# Editing a minibinder against dihydroneopterin aldolase

A leucine near the start of a target helix sits in the middle of this binding site, flanked by a serine, a glutamate and a lysine, with loops nearby. The target is dihydroneopterin aldolase from Helicobacter, and the binder is an 89-residue helical minibinder. Nothing here is measured: structures and binding effects alike are computational predictions.

Target sequence: MKIAIVCASELLQKSLEIYLKDYLAPIEACDFVISDYQSCDMKPVCLVGTANAHIKTPFTQESLLANCKVFYATYCAESLPILPPKDSRIFMQIDQLFTQTLEDFRQKLYEILRDGGYNAH

Starting binder: SPLRERILKEIREAEREIVDVLDEIEAVVDKLGSKKARKRYNENVVKLANVFIGFYHNAGDPAVSQMVKDSKENALKDLEGFLEYLKAQ

The predicted pose of the binder on its target:
């Protein structure tokens, strides 16, 4: 598990460097980026901080590492040697597919309600 | 918003001042080789990181400007005391 840290907050950057010292890699060689903002399009980004973050603050070293391992297993652990896009955007494609599937489900519900005589917009 | 951008700038500037002192402390910790000093340094970095994340999240609130100033002043005072303690080792 190889992690690049790219944070706008310098204190957060330092704290993550302390806790993840043994996992650090340059962005070109990392499995994912850990960041407080969407900093990269080419690698999976593990967001730290707010309500929609993969890792919520405050964290301990143990909770941070556990959450990093969960993120890695979810978005990175499938060894896809055939990475379809050259820039390794497969996780972005999975995320887009998930979003589209939810929208498709919502549209099907709307169709069911319309066919049942309910006029929904 | 102009207010939020000004407060974000204040947060970044305070963070820079704290990090400069933390870097000086780390240099002394490395020279001492003390595990106890390293642990205390690490705890200070993590504590301050969590405080400043809160400031970034709430930067739209004008009260954050004074909280940042007070937190920076208290942090620098504590860290400068820690630095002096380490130099006396």
């Amino acid at each position: 598990m190889k992690i690049a840290i790219v944070c706008a907050s310098e204190l957060l950057q330092k704290s993550l460097e302390i806790y993840l010292k043994d996992y650090l890699a340059p962005i070109e060689a990392c499995d994912f980026v850990i960041s407080d903002y969407q900093s990269c399009d080419m690698k999976p980004v593990c967001l730290v901080g707010t309500a929609n973050a993969h890792i919520k603050t405050p964290f301990t070293q143990e909770s941070l590492l556990a959450n990093c391992k969960v993120f890695y297993a979810t978005y990175c652990a499938e060894s896809l040697p055939i990475l379809p896009p050259k820039d390794s955007r497969i996780f972005m494609q999975i995320d887009q597919l998930f979003t589209q599937t939810l929208e498709d489900f919502r549209q099907k519900l709307y169709e069911i309600l319309r066919d049942g005589g309910y006029n929904a917009h | 918003s102009p207010l939020r951008e000004r407060i974000l700038k204040e947060i970044r500037e305070a963070e820079r001042e704290i990090v400069d002192v933390l870097d000086e402390i780390e240099a002394v910790v490395d020279k001492l080789g003390s595990k106890k000093a390293r642990k205390r340094y690490n705890e200070n970095v993590v504590k301050l990181a969590n405080v400043f994340i809160g400031f970034y999240h709430n930067a739209g609130d004008p009260a954050v400007s004074q909280m940042v100033k007070d937190s920076k002043e208290n942090a620098l005072k504590d860290l400068e005391g820690f630095l002096e303690y380490l130099k006396a080792q």

Binder helices 1 and 2 both rest on that leucine, target Leu11. Every edit is in the binder, and each mutant is built from and compared with the current lead, initially the starting design.

## Leu22 to Trp, Ile53 to His, His57 to Gln

Before these edits go on the order sheet, do they hurt binding? Yes, predicted binding suffers badly. In the current lead, binder Leu22 grazes target Leu11, while binder Ile53 lies against target Leu12 and Thr57, and binder His57 against target Thr50. The mutant cannot be placed reliably, and no single edit can be blamed.

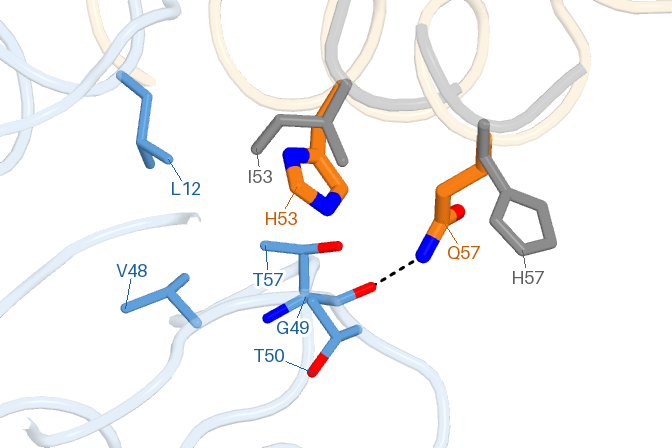
Ile53 to His and His57 to Gln near target Leu12, Thr50 and Thr57, with old side chains gray, new ones orange and target residues blue. Dashes in these pictures mark polar contacts in a single prediction; some don't hold up in repeat predictions, and the text doesn't count them.

## Glu15 to Phe

Would Glu15 to Phe help or hurt the interaction? It is predicted to hurt greatly. From helix 1, binder Glu15 hydrogen-bonds to target Ser9 and the backbone of target Glu10 and Leu11. A carboxylate suits the exposed amide groups at the start of a helix. Phenylalanine cannot make those bonds, which may explain why no dependable pose emerges.

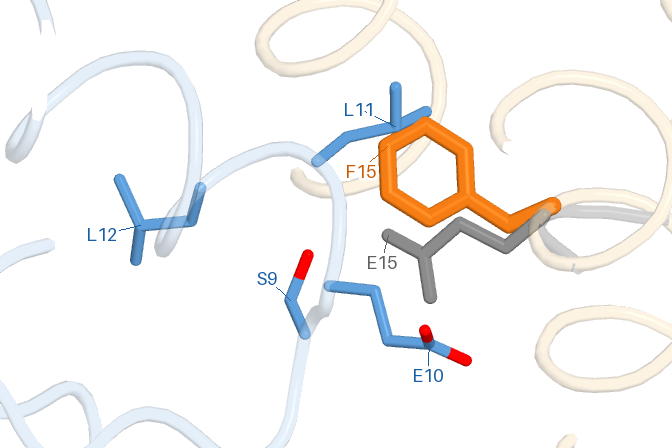
Glu15 to Phe, overlaid on the earlier pose, beside target Ser9, Glu10 and Leu11.

## Glu15 to Arg

Is Glu15 to Arg expected to increase affinity? No, a large decrease is expected, and the binder's placement becomes uncertain. Arginine is polar, but it donates hydrogen bonds where glutamate accepts them. Even with target Glu10 nearby, this spot appears to need an acceptor more than a positive charge.

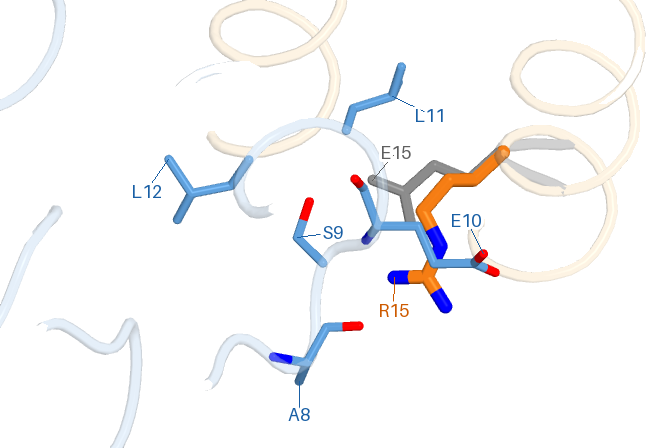
Glu15 to Arg, overlaid on the earlier pose, beside target Ser9, Glu10 and Leu11.

## Val19 to His

Before we order Val19 to His, does it hurt binding? Yes, the predicted loss is large. Binder Val19, on helix 1, nestles among target Glu10, Leu11 and Lys14. The mutant has no trustworthy pose, plausibly because histidine is too bulky and polar for that space.

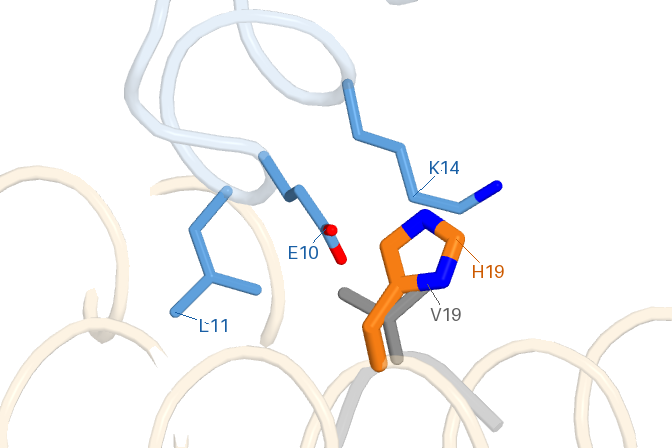
Val19 to His among target Glu10, Leu11 and Lys14.

## Glu15 to Ala, Arg16 to Phe, Glu26 to Val

Would these helix 1 edits help or hurt? They hurt severely in the prediction, leaving no clear binding arrangement. They remove the hydrogen-bonding group of binder Glu15, the charge that pairs binder Arg16 with target Glu10, and a glutamate that skims target Lys14. Losing binder Glu15 could be enough, but this mutant does not isolate it.

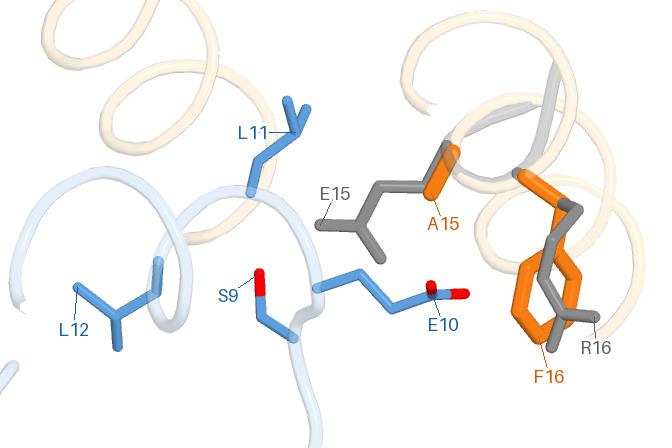
Glu15 to Ala and Arg16 to Phe, overlaid on the earlier pose, near target Ser9 and Glu10.

## Tyr41 to Glu, Asn42 to Met, Asn50 to Tyr

Are these helix 2 edits expected to increase affinity? No, a decrease is expected. Binder position 41 still only brushes target Ile18. The methionine keeps target Ile18 and adds Tyr19, while the new tyrosine keeps target Pro58 and adds Thr57. Elsewhere, binder Leu22 and Glu26 engage target Lys14, but binder Glu15, Val19 and Ile53 each lose some packing, which may outweigh the gains.

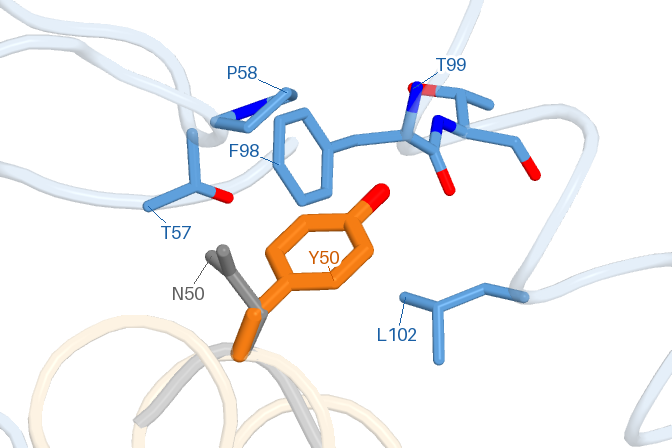
Asn50 to Tyr near target Thr57 and Pro58, with the old binder overlaid on the new pose.

## Lys47 to Ile, Leu48 to His, Phe82 to Trp

Before these edits are ordered, do they hurt binding? No, they are predicted to be essentially neutral, and the current lead stays. On helix 2, histidine takes over the leucine's contact with target Leu11, and the isoleucine just reaches target Tyr118. Binder position 82, on helix 3, has no lasting contact either way. The pose shifts, adding contacts with target Phe59, Arg106 and Tyr110 for no net benefit.

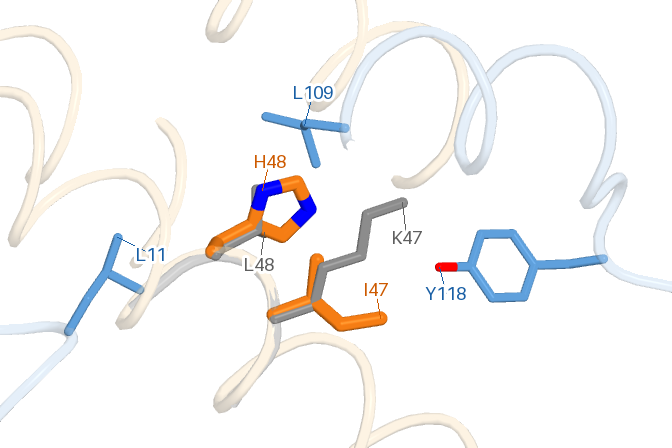
Leu48 to His and Lys47 to Ile near target Leu11 and Tyr118, with the old binder overlaid on the new pose.

## Asn42 to Leu

Would Asn42 to Leu help or hurt the interaction? It hurts, as modelled. Both side chains lean on target Ile18, so the greasier one finds no new partner. Target Lys14 gains polar bonds to binder Glu26 and Tyr41 but loses its packing with binder Val19. That trade does not clearly explain the decline.

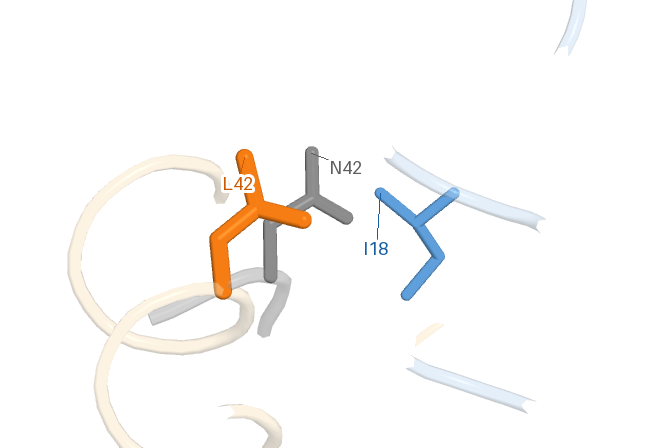
Asn42 to Leu beside target Ile18.

## Tyr41 to Ile, Ala49 to Gln, Phe52 to Trp

Are these edits expected to raise affinity? No, a steep drop is expected, with no convincing pose. Binder Tyr41 is peripheral, but binder Ala49 and Phe52 both sit against target Leu11. Enlarging them together probably crowds that leucine, although the individual effects are unknown.

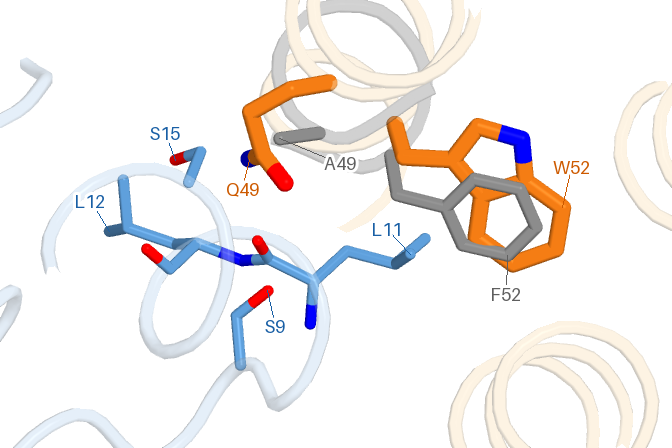
Ala49 to Gln and Phe52 to Trp, overlaid on the earlier pose, near target Leu11 and Leu12.

## Gly54 to Glu

Before Gly54 to Glu goes on the order sheet, does it hurt binding? No, it is predicted to help, and this mutant becomes the current lead. The contacts do not explain why: neither residue holds the target steadily, and binder Ile53 loses target Leu12. Replacing a flexible glycine may stabilize helix 2.

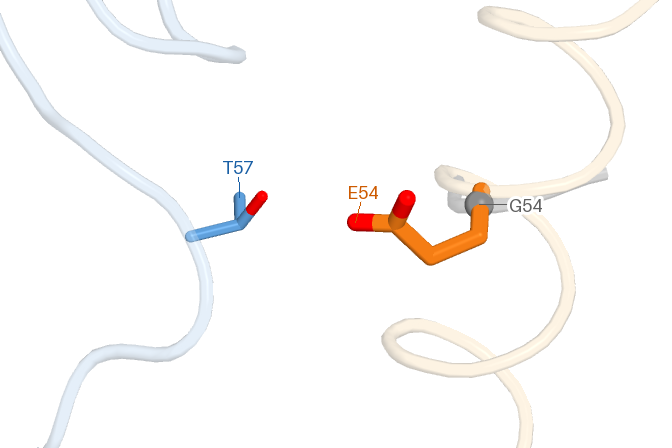
Gly54 to Glu, shown with target Thr57.

## Arg4 to Glu, Glu54 to Gly, His57 to Glu

Would these edits help or hurt? Neither, really: predicted binding holds level, and they are not kept. Binder positions 4 and 54 lack persistent target contacts before and after. Binder Glu57 retains the histidine's packing on target Gly49 and Thr50 and adds hydrogen bonds to that threonine's side chain and backbone. These might offset the return of glycine.

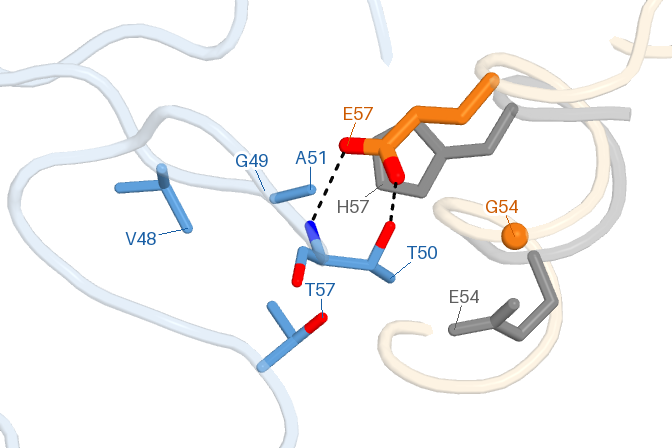
His57 to Glu and Glu54 to Gly near target Gly49, Thr50 and Thr57.

## Val19 to Glu

Is Val19 to Glu expected to increase affinity? No, it is expected to fall sharply, and the complex is left poorly defined. The edit would put a negative charge against target Leu11 and beside target Glu10, apparently without rescue from target Lys14. Like histidine here, it suggests a need for a compact, nonpolar side chain.

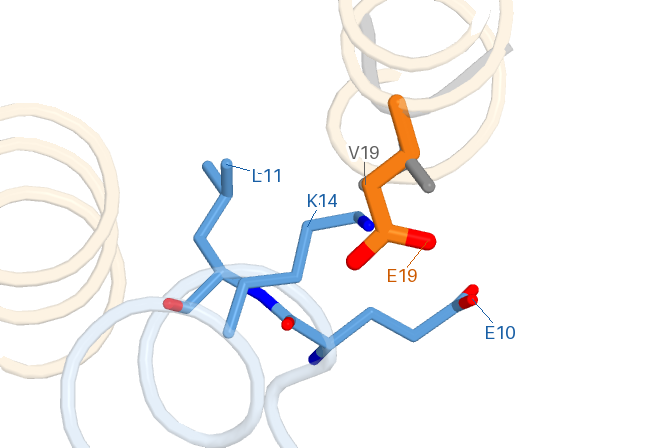
Val19 to Glu, overlaid on the earlier pose, among target Glu10, Leu11 and Lys14.

## Ile18 to Trp

Before we order Ile18 to Trp, does it hurt binding? Yes, computed binding suffers heavily. Binder Ile18, on helix 1, makes only glancing contact with target Leu11, yet the mutant cannot be positioned with confidence. The large indole may disturb how the binder's helices close around that leucine.

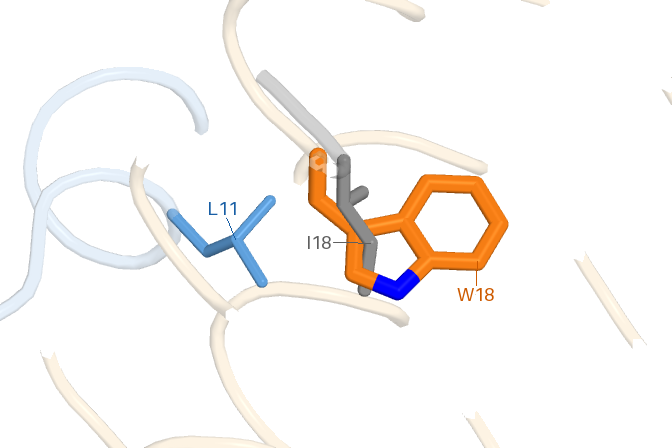
Ile18 to Trp, overlaid on the earlier pose, beside target Leu11.

## Asn50 to Phe

Would Asn50 to Phe help or hurt the interaction? It is predicted to help greatly, and it joins Glu54 in the current lead. Asparagine hardly reaches target Pro58, whereas phenylalanine spreads across target Thr57, Pro58 and Phe59. Aromatic rings stack well on proline, so covering this loop is a likely source of the gain.

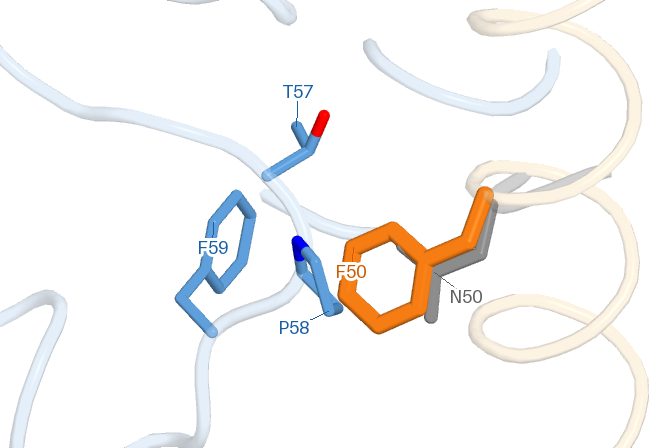
Asn50 to Phe beside target Thr57, Pro58 and Phe59.

## Arg16 to Leu, Asn42 to Ile, Phe50 to Met

Are these edits expected to increase affinity? No, a large decrease is expected. Binder Leu16 still touches target Glu10 but cannot form the salt bridge. The isoleucine stays on target Ile18, and the methionine reaches the same loop residues as phenylalanine. The lost charge pair or aromatic face could be responsible; a new salt bridge from binder Glu26 to target Lys14 does not compensate.

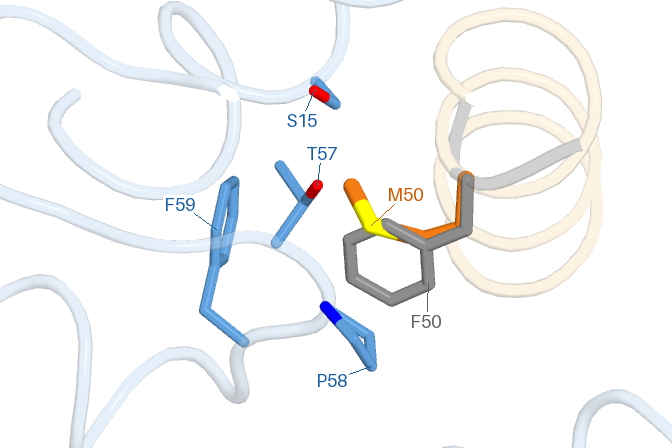
Phe50 to Met near target Thr57, Pro58 and Phe59, with the old binder overlaid on the new pose.

## Glu26 to Gly, Phe50 to Tyr, Glu54 to Val

Before these edits are ordered, do they hurt binding? Yes, predicted binding is far weaker. The tyrosine hydrogen-bonds to the backbone of target Phe59, but its packing shrinks to target Pro58. Replacing the glutamates removes faint contacts with target Lys14 and Thr50. Glycine and valine also favor helices less, so the cost may be shared.

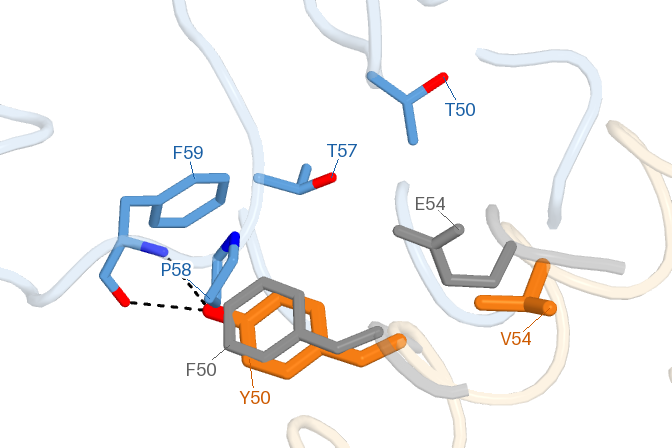
Phe50 to Tyr and Glu54 to Val near target Thr50, Pro58 and Phe59.

## Leu48 to Ile

Would Leu48 to Ile help or hurt? It is predicted to hurt. Isoleucine keeps target Leu11 and adds Tyr118, and other binder residues reach target Arg106, Leu109 and Leu113. However, binder Glu15 loses its packing on target Glu10 and its backbone bond to target Leu11, and binder Val45 leaves target Ser15. Those central contacts seem to matter more.

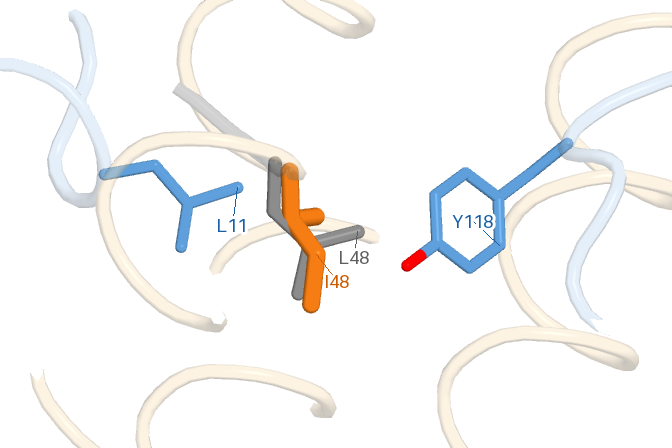
Leu48 to Ile near target Leu11 and Tyr118, with the old binder overlaid on the new pose.

## Phe50 to Ile

Is Phe50 to Ile expected to increase affinity? No, a decrease is expected. Isoleucine holds target Pro58 but gives up target Thr57 and Phe59. Being hydrophobic is apparently not sufficient, as the shorter, branched side chain covers less of the loop.

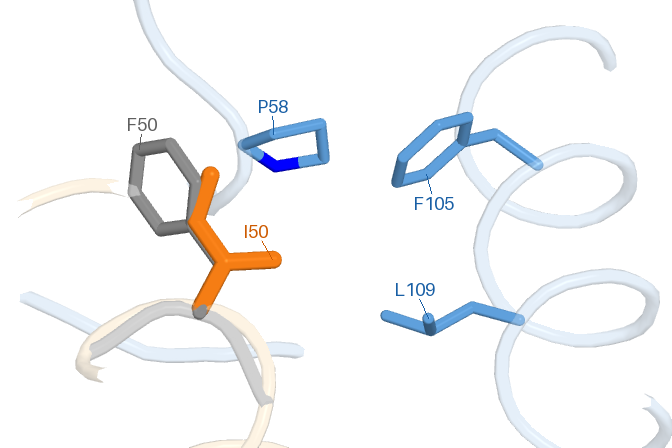
Phe50 to Ile near target Pro58, with the old binder overlaid on the new pose.

## Val46 to Ala, Leu48 to His, His57 to Glu

Before these edits go on the order sheet, do they hurt binding? No, together they are predicted to help, and all are kept. The alanine retains target Tyr19 but releases Ser15, and binder His48 only grazes target Leu11. Binder His57 already hydrogen-bonds to target Thr50; glutamate bonds to its backbone as well. Elsewhere, binder Ile18, Glu26 and Ala49 gain target Leu11, Lys14 and Leu12, respectively, while binder Ile53 loses target Thr57. No one edit can claim the credit.

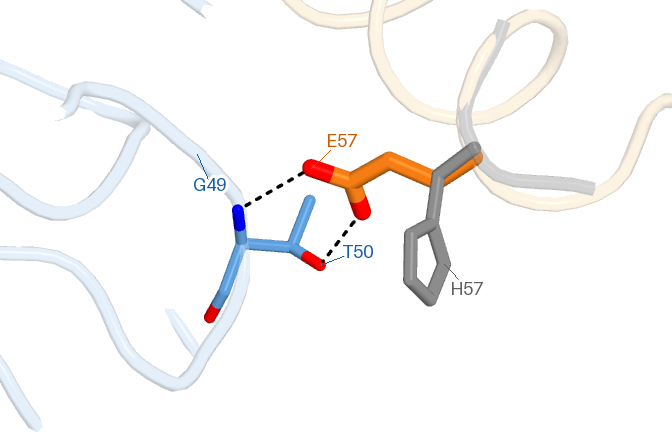
His57 to Glu near target Gly49 and Thr50, with the old binder overlaid on the new pose.

## What this target wants from a binder

The best design overall carries Val46 to Ala, Leu48 to His, Asn50 to Phe, Gly54 to Glu and His57 to Glu. It ranks far above the start in predicted binding, and its interface is modelled with confidence.

Final binder: SPLRERILKEIREAEREIVDVLDEIEAVVDKLGSKKARKRYNENVAKHAFVFIEFYENAGDPAVSQMVKDSKENALKDLEGFLEYLKAQ

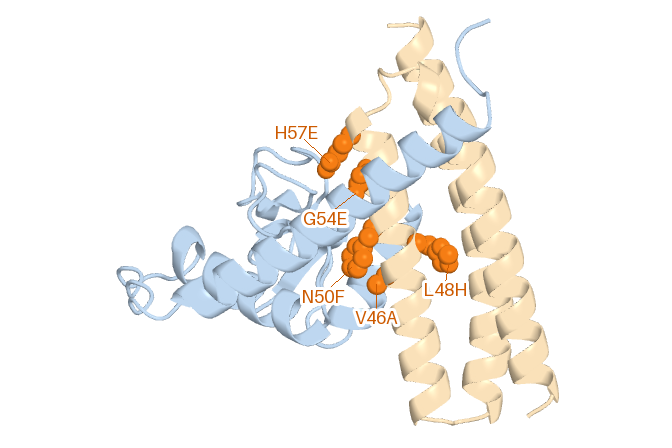
The whole final complex, with the target pale blue, the binder pale orange and side chains that differ from the start as orange spheres.

On binder helix 1, the predictions favor glutamate at 15 to cap the target helix and a compact, nonpolar valine at 19 beside target Leu11. Complementary charges surround them: binder Arg16 pairs with target Glu10, and binder Asp23 and Glu26 with target Lys14.

On binder helix 2, they favor phenylalanine at 50, spanning the loop around target Pro58, and glutamate over glycine at 54. Binder Ala49 and Phe52 enclose target Leu11, and binder Val45 rests along the same target helix. Glutamate at binder position 57 suits target Thr50, although it is never tested alone.

The predictions argue against replacing binder Glu15, putting larger polar groups at binder position 19, or adding bulk around target Leu11. Leucine at binder position 42 and isoleucine at 48 or 50 are also disfavored, and extra contacts at the rim appear to be a poor exchange for those at the center.